Target, a DUF1380 domain-containing protein from Enterobacterales: MYGTVNALCAKLLQQYRADELITLIVWTKEDVMAVLDGSGLTEDGAAEMLSMMDSLGGLHEYGVGEDTLRVLLDNIREQEAQTREVSVPAAALEKVLRVAGDYMRREDAEGGEGSAMRRWPYENAAIKVAQAALDK

Starting minibinder: NEGEAILKQLKAYVYEILRLKEMIKEAEARGGSPDEIAELKQALHKVKQKFRAFLKDVQKQAKARKRRKNQ

Predicted complex (target, then binder):
Amino acid sequence: MYGTVNALCAKLLQQYRADELITLIVWTKEDVMAVLDGSGLTEDGAAEMLSMMDSLGGLHEYGVGEDTLRVLLDNIREQEAQTREVSVPAAALEKVLRVAGDYMRREDAEGGEGSAMRRWPYENAAIKVAQAALDK
Amino acid sequence: NEGEAILKQLKAYVYEILRLKEMIKEAEARGGSPDEIAELKQALHKVKQKFRAFLKDVQKQAKARKRRKNQ
Repeated sequence: MYGTVNALCAKLLQQYRADELITLIVWTKEDVMAVLDGSGLTEDGAAEMLSMMDSLGGLHEYGVGEDTLRVLLDNIREQEAQTREVSVPAAALEKVLRVAGDYMRREDAEGGEGSAMRRWPYENAAIKVAQAALDK
Repeated sequence: NEGEAILKQLKAYVYEILRLKEMIKEAEARGGSPDEIAELKQALHKVKQKFRAFLKDVQKQAKARKRRKNQ
């Protein structure tokens, strides 16, 4: 379970009798931040990690290591980056897309037709999305 | 049990992601062909998509389980 101390105490009393013997293993934001020291993890990021650890069946009980937490953190950050939007001047974006287009044309010239799409499929998709935004 | 199966699958994804990241790093360092590097990056992208779907499914099942307990 995940939440504030107050909320978790209330949940325990709802789920168990007061005299029932239980064992709790507790992780705090500080514990996550200590394991991922040097990552630049914020308290909000640590809270998100705690929530995900609870969703994964209490990973903290099975000795989850730094590698697993790092991959989970990278996944969270990548999902946030995918939904982040910015505003840029259209003239600046046009110049960026011209250079990107020139690069892709050079890739095809050097590697043969289709080389740019084969080597840079996700970048080509991003160019199309950005061009569509300019054409609106 | 269910928790152990989830952990085993999670570790499998983590190791595959890390393995592909290391292969890309090594290919770039030795000046590997652009096609080799592109194939590795596409493989990493696919594994990350599967990993993300796996996490969503586990979180969804965890929410459903809590709902049944609260009845």

Every structure and binding effect described here was predicted by computation, so each is a plausible estimate and none is a measurement.

## Candidate 1

Three edits in the binder's second helix, D to W at position 35, K to R at 48 and L to I at 55, brought a large predicted loss. In the starting design, D35 formed salt bridges with target R118 and R119, K48 paired with target E78, and L55 lay against target L56 and L72. The candidate could not be placed reliably, leaving the cause unresolved.

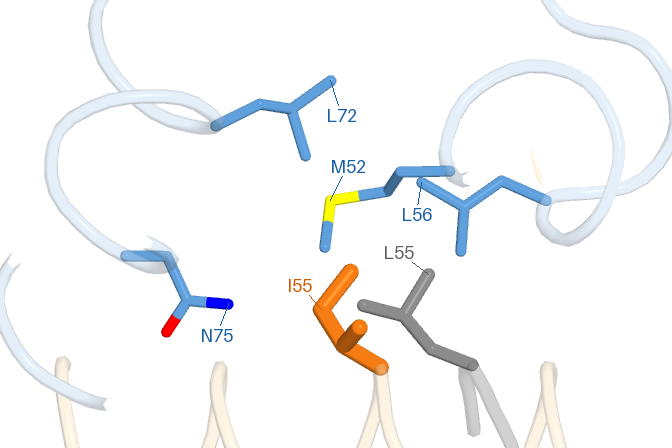
L to I at position 55 beside target M52, L56, L72 and N75, with the old side chain gray, the new one orange and target residues blue, as in all close-ups. These views use one predicted model apiece and draw its polar contacts as dashes; only those that persist from model to model count as bonds in the text.

## Candidate 2

With L to V at position 18, K to F at 48 and V to A at 58, predicted affinity decreased sharply. No dependable pose emerged. The edits shortened side chains that had met target D67, V71 and L56, and removed the charge facing target E78.

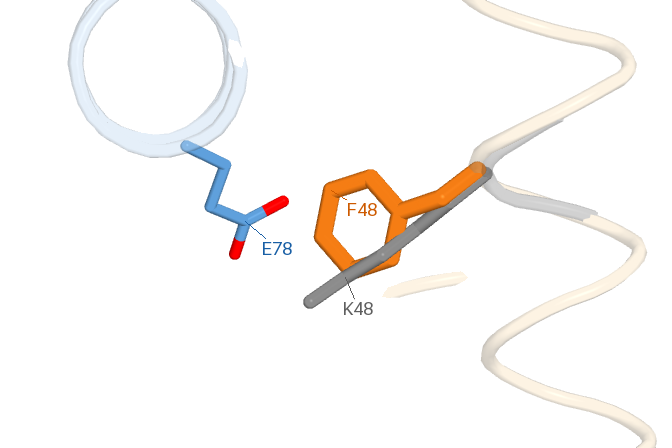
K to F at position 48 near target E78, overlaid on the earlier design's pose.

## Candidate 3

Q to N at position 42 and K to Q at 66 left predicted affinity essentially unchanged, and the starting design remained the incumbent. The shorter amide at 42 still hydrogen-bonded to the target's R118 backbone and touched P121 and Y122. Position 66 gave up its salt bridge to target D54, which suggested that this pairing was dispensable.

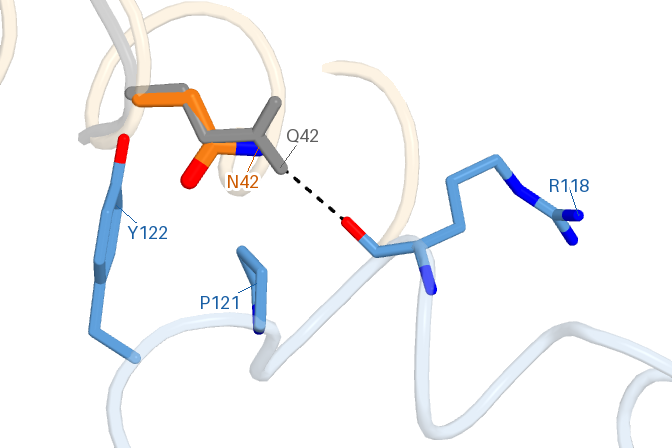
Q to N at position 42 with target R118, P121 and Y122.

## Candidate 4

Combining I to V at position 17 with L to W at 55 underperformed badly in silico. The binding mode became uncertain. Valine may have fallen short of target V71, or tryptophan may have crowded target L56 and L72.

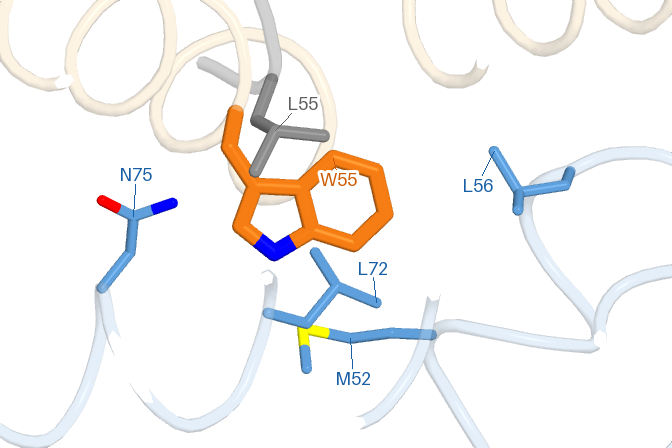
L to W at position 55 among target M52, L56, L72 and N75.

## Candidate 5

L to A at position 7 and Q to N at 42 gave a predicted gain, and this candidate became the incumbent. In the first helix, A7 still reached target Y62, while N42 now only grazed target R118, P121 and Y122. The contacts did not explain the gain. Since N42 had appeared in a neutral candidate, the smaller residue at 7 was a plausible, though unisolated, contributor.

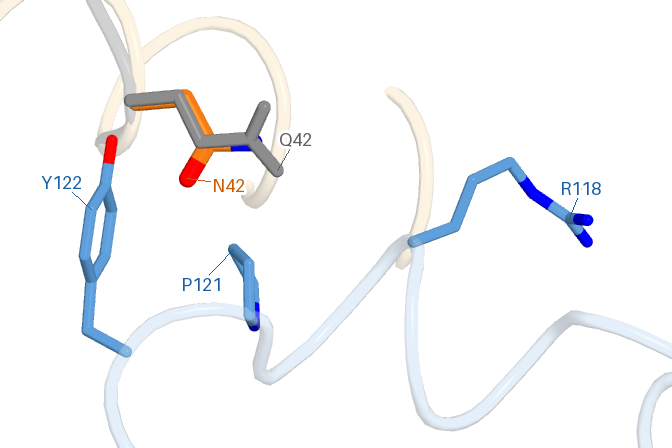
Q to N at position 42 beside target R118, P121 and Y122.

## Candidate 6

The modelled interface deteriorated greatly with A to L at position 7, I to L at 17 and L to R at 18. L7 still met target Y62, but L17 nearly lost target V71, and R18 traded nonpolar contact with target D67 and V71 for a salt bridge to D67. The new charge pair apparently could not make up for poorer coverage of V71.

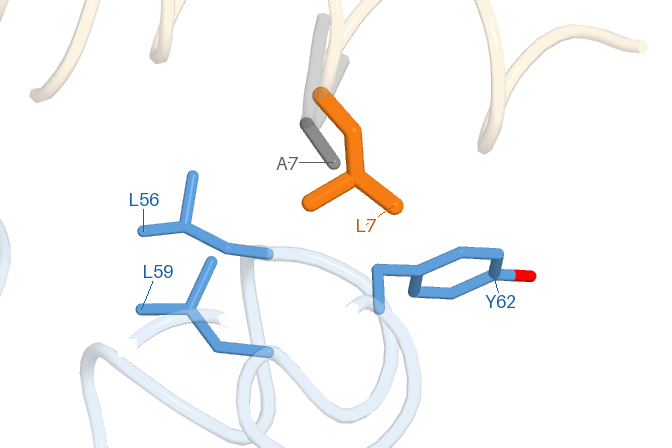
A to L at position 7 near target L56, L59 and Y62.

## Candidate 7

L to N at position 18 and A to D at 38 produced a large predicted loss. The polar N18 scarcely reached target D67 and V71. D38 formed a salt bridge with target R119, but binder D35 lost its bridge to R118, so the added acid may only have redistributed the charge pairing.

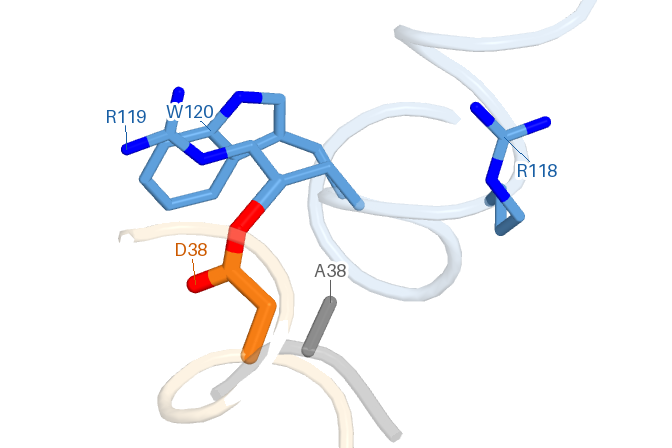
A to D at position 38 with target R118, R119 and W120.

## Candidate 8

Predicted affinity decreased with D to P at position 35 and L to F at 55. Proline touched target R119 but could not bridge to either arginine. F55 kept target L56 and L72 and added M52, while binder L10 lost target L59, perhaps because the larger ring disturbed the neighboring fit.

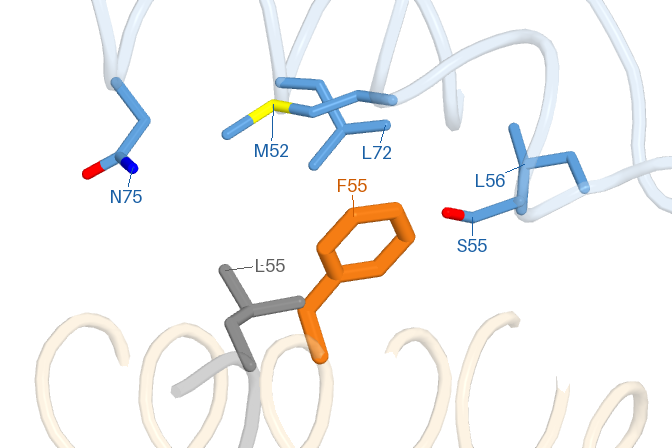
L to F at position 55 among target M52, S55, L56, L72 and N75.

## Candidate 9

K to M at position 21 with F to A at 51 fell far below the incumbent in silico. Methionine lost the salt bridge to target D74 and found no stable partner. The F51 ring had covered target V71, L72 and N75, whereas alanine just brushed N75. Either loss could have been costly.

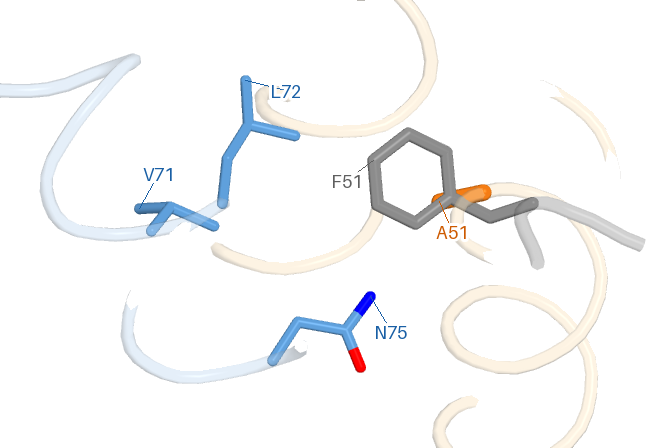
F to A at position 51 opposite target V71, L72 and N75.

## Candidate 10

A predicted loss followed D to T at position 35, K to R at 48 and F to Y at 51. The binder shifted on the target. T35 met target W120 in place of the arginine bridges, R48 paired with target D74 as well as E78, and Y51 lost target L72. Binder L10 and L18 also slipped from target L59 and D67, so the new charge pairing seemed to come at the expense of nonpolar fit.

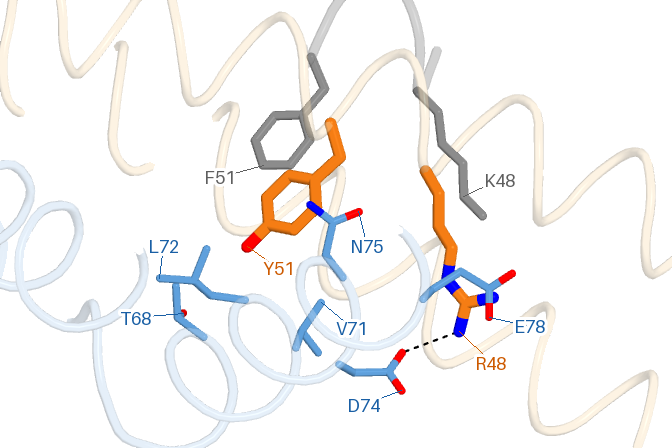
F to Y at position 51 and K to R at 48, with target T68, V71, L72, D74, N75 and E78.

## Candidate 11

The candidate carrying A to S at position 38 and N to D at 42 underperformed in silico. Serine gave up alanine's contact with target R119 and only skimmed R118. D42 stayed marginal, near target Y122, and formed no salt bridge. Added polarity evidently found no useful partner.

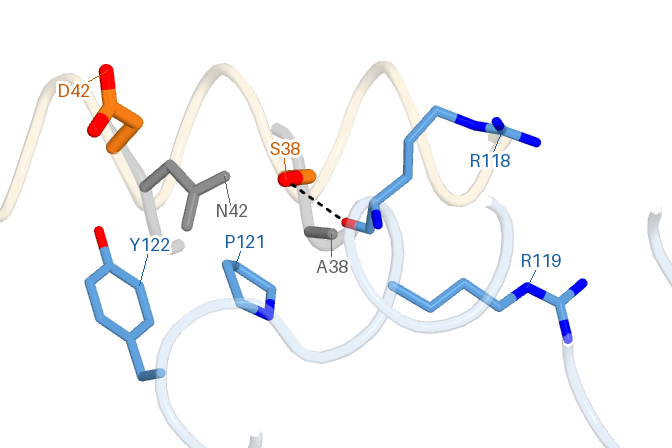
N to D at position 42 and A to S at 38, with target R118, R119, P121 and Y122.

## Candidate 12

With V to M at position 14, L to N at 18 and N to I at 42, the modelled interface deteriorated. M14 kept target V71 but exchanged T68 for D67, and N18 again made little contact. I42 settled against target P121, which apparently did not offset the changes along the first helix.

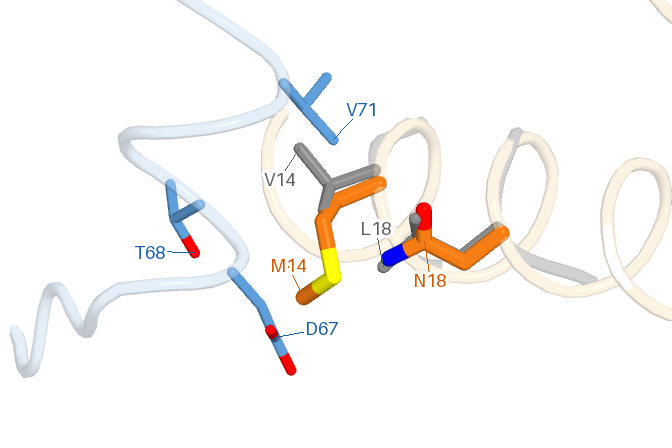
V to M at position 14 and L to N at 18, with target D67, T68 and V71.

## Candidate 13

L to G at position 10, K to L at 48 and R to Q at 52 sent predicted affinity steeply down. No trustworthy pose was obtained. The edits removed the side chain touching target L59 and both positive charges paired with target E78, and glycine may also have destabilized the first helix.

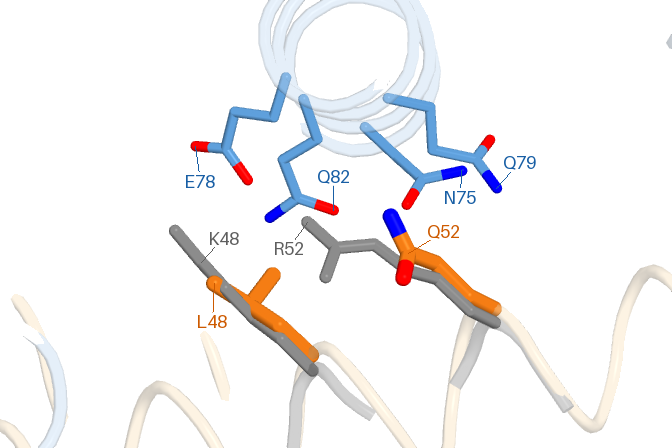
R to Q at position 52 and K to L at 48, overlaid on the earlier design's pose near target N75, E78, Q79 and Q82.

## Candidate 14

G to I at position 3, V to L at 14 and H to F at 45 caused a large predicted loss. The complex could not be modelled with confidence. All three edits added bulk, near target G57 and Y62, T68 and V71, and Y122 respectively, so crowding was one possible explanation.

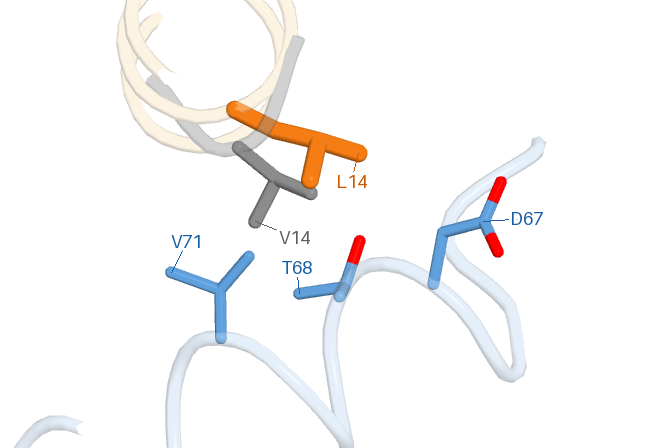
V to L at position 14 beside target D67, T68 and V71.

## Candidate 15

The modelled interface deteriorated markedly after K to M at position 48 and Q to T at 59. Methionine has roughly lysine's reach without its charge, and the salt bridge to target E78 vanished. Binder R52 also lost its hydrogen bond to target N75, and D35 its bridge to R118. Position 59 touched the target only faintly before and after, making the edit at 48 the likelier cause.

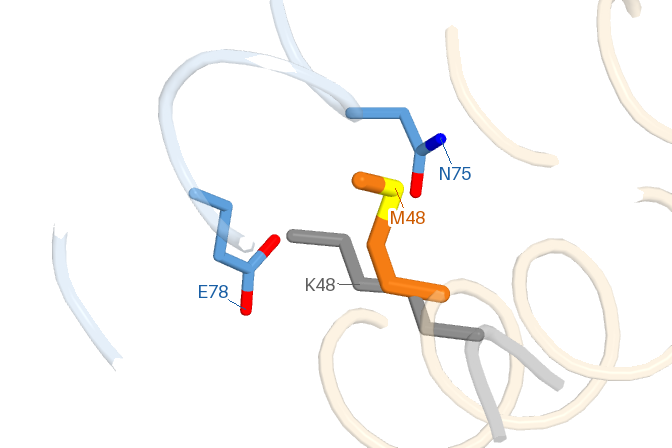
K to M at position 48 near target N75 and E78.

## Candidate 16

A to Q at position 38, H to Q at 45 and V to A at 58 outperformed the incumbent in silico and replaced it. The longer Q38 reached target W120 as well as R119, Q45 kept target Y122, and A58 largely withdrew from target L56. Binder N42 gained a hydrogen bond to the target's R119 backbone, and the K46 backbone gained one to Y122, although D35 lost R118. A better fit along this stretch of the target may have driven the gain, but no edit was isolated.

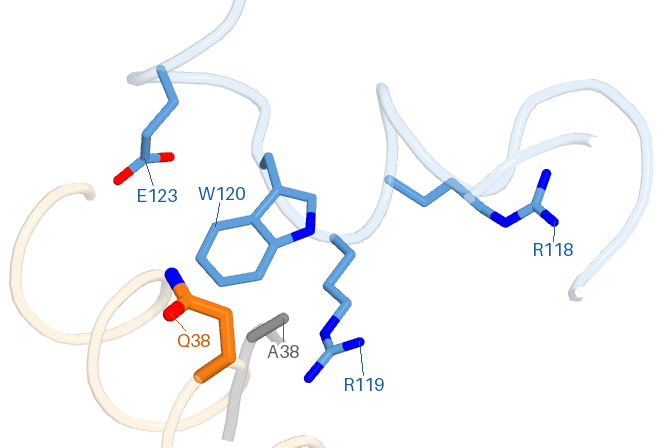
A to Q at position 38 with target R118, R119, W120 and E123.

## Candidate 17

Predicted affinity decreased greatly with E to Y at position 4, A to G at 7 and V to M at 14. Y4 still met target Y62, and M14 retained target D67, T68 and V71. G7 lost Y62, however, and binder Q59 lost its hydrogen bond to target S55. These modest changes hardly explained so large a drop, though glycine may also have weakened the helix.

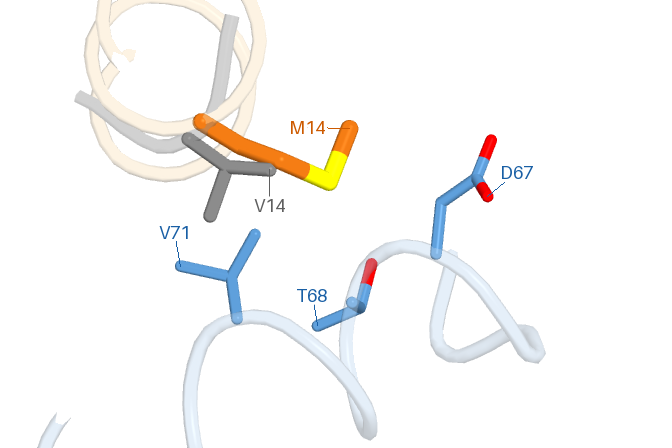
V to M at position 14 against target D67, T68 and V71.

## Candidate 18

K to P at position 11, L to I at 18 and K to D at 46 resulted in a predicted loss. I18 preserved contact with target D67 and V71, and D46 added a side-chain hydrogen bond to target Y122. Proline, though, abolished K11's hydrogen bonding to the target backbone at Y62 and G63. It may also have distorted the helix, since binder E4 and I6 lost target Y62 and L56.

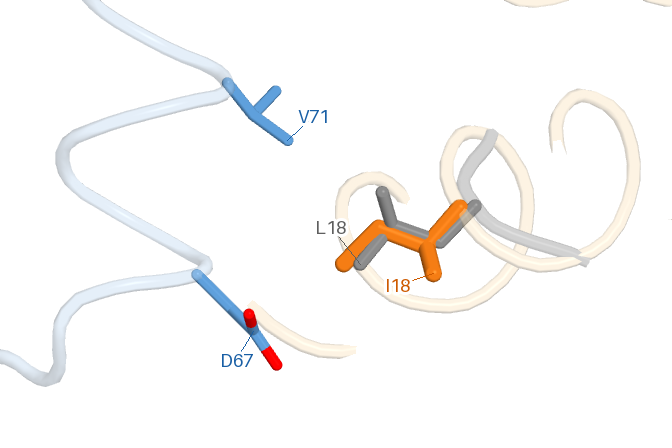
L to I at position 18 beside target D67 and V71.

## What the predictions favored

The best design was candidate 16, which far outperformed the start in silico and had a confidently modelled interface. It carried L to A at position 7, A to Q at 38, Q to N at 42, H to Q at 45 and V to A at 58.

Final minibinder: NEGEAIAKQLKAYVYEILRLKEMIKEAEARGGSPDEIQELKNALQKVKQKFRAFLKDAQKQAKARKRRKNQ

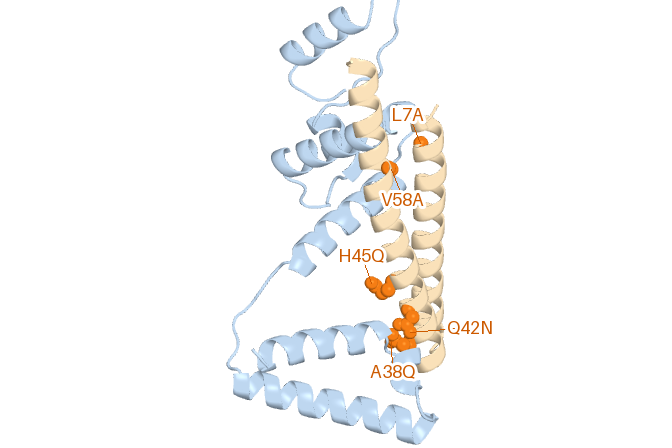
The final complex, with the target pale blue, the binder pale orange and side chains that differ from the start as orange spheres.

Because edits always came in groups, preferences at single positions remained inferences. The predictions favored a closely fitted nonpolar core: binder V14, I17 and L18 around target V71, F51 over V71 and L72, L55 against L56 and L72, and L10 against L59. Every candidate that altered these residues fared worse, even when the substitution was conservative.

Around that core, the models favored lysines at binder 21 and 48, facing target D74 and E78, and aspartate at 35, facing R119. Binder R52 lay along target N75 and Q79, and K11 hydrogen-bonded to the target backbone at Y62 and G63. Neutral amides at binder 38, 42 and 45 suited the target stretch from R119 to Y122, and alanine sufficed at 7 and 58.

The predictions argued against extra bulk at 14 or 55, polar residues at 18, shrinking F51, removing the charge at 48, and introducing glycine or proline into the helices. They also gave no support to adding salt bridges at the cost of existing nonpolar contacts.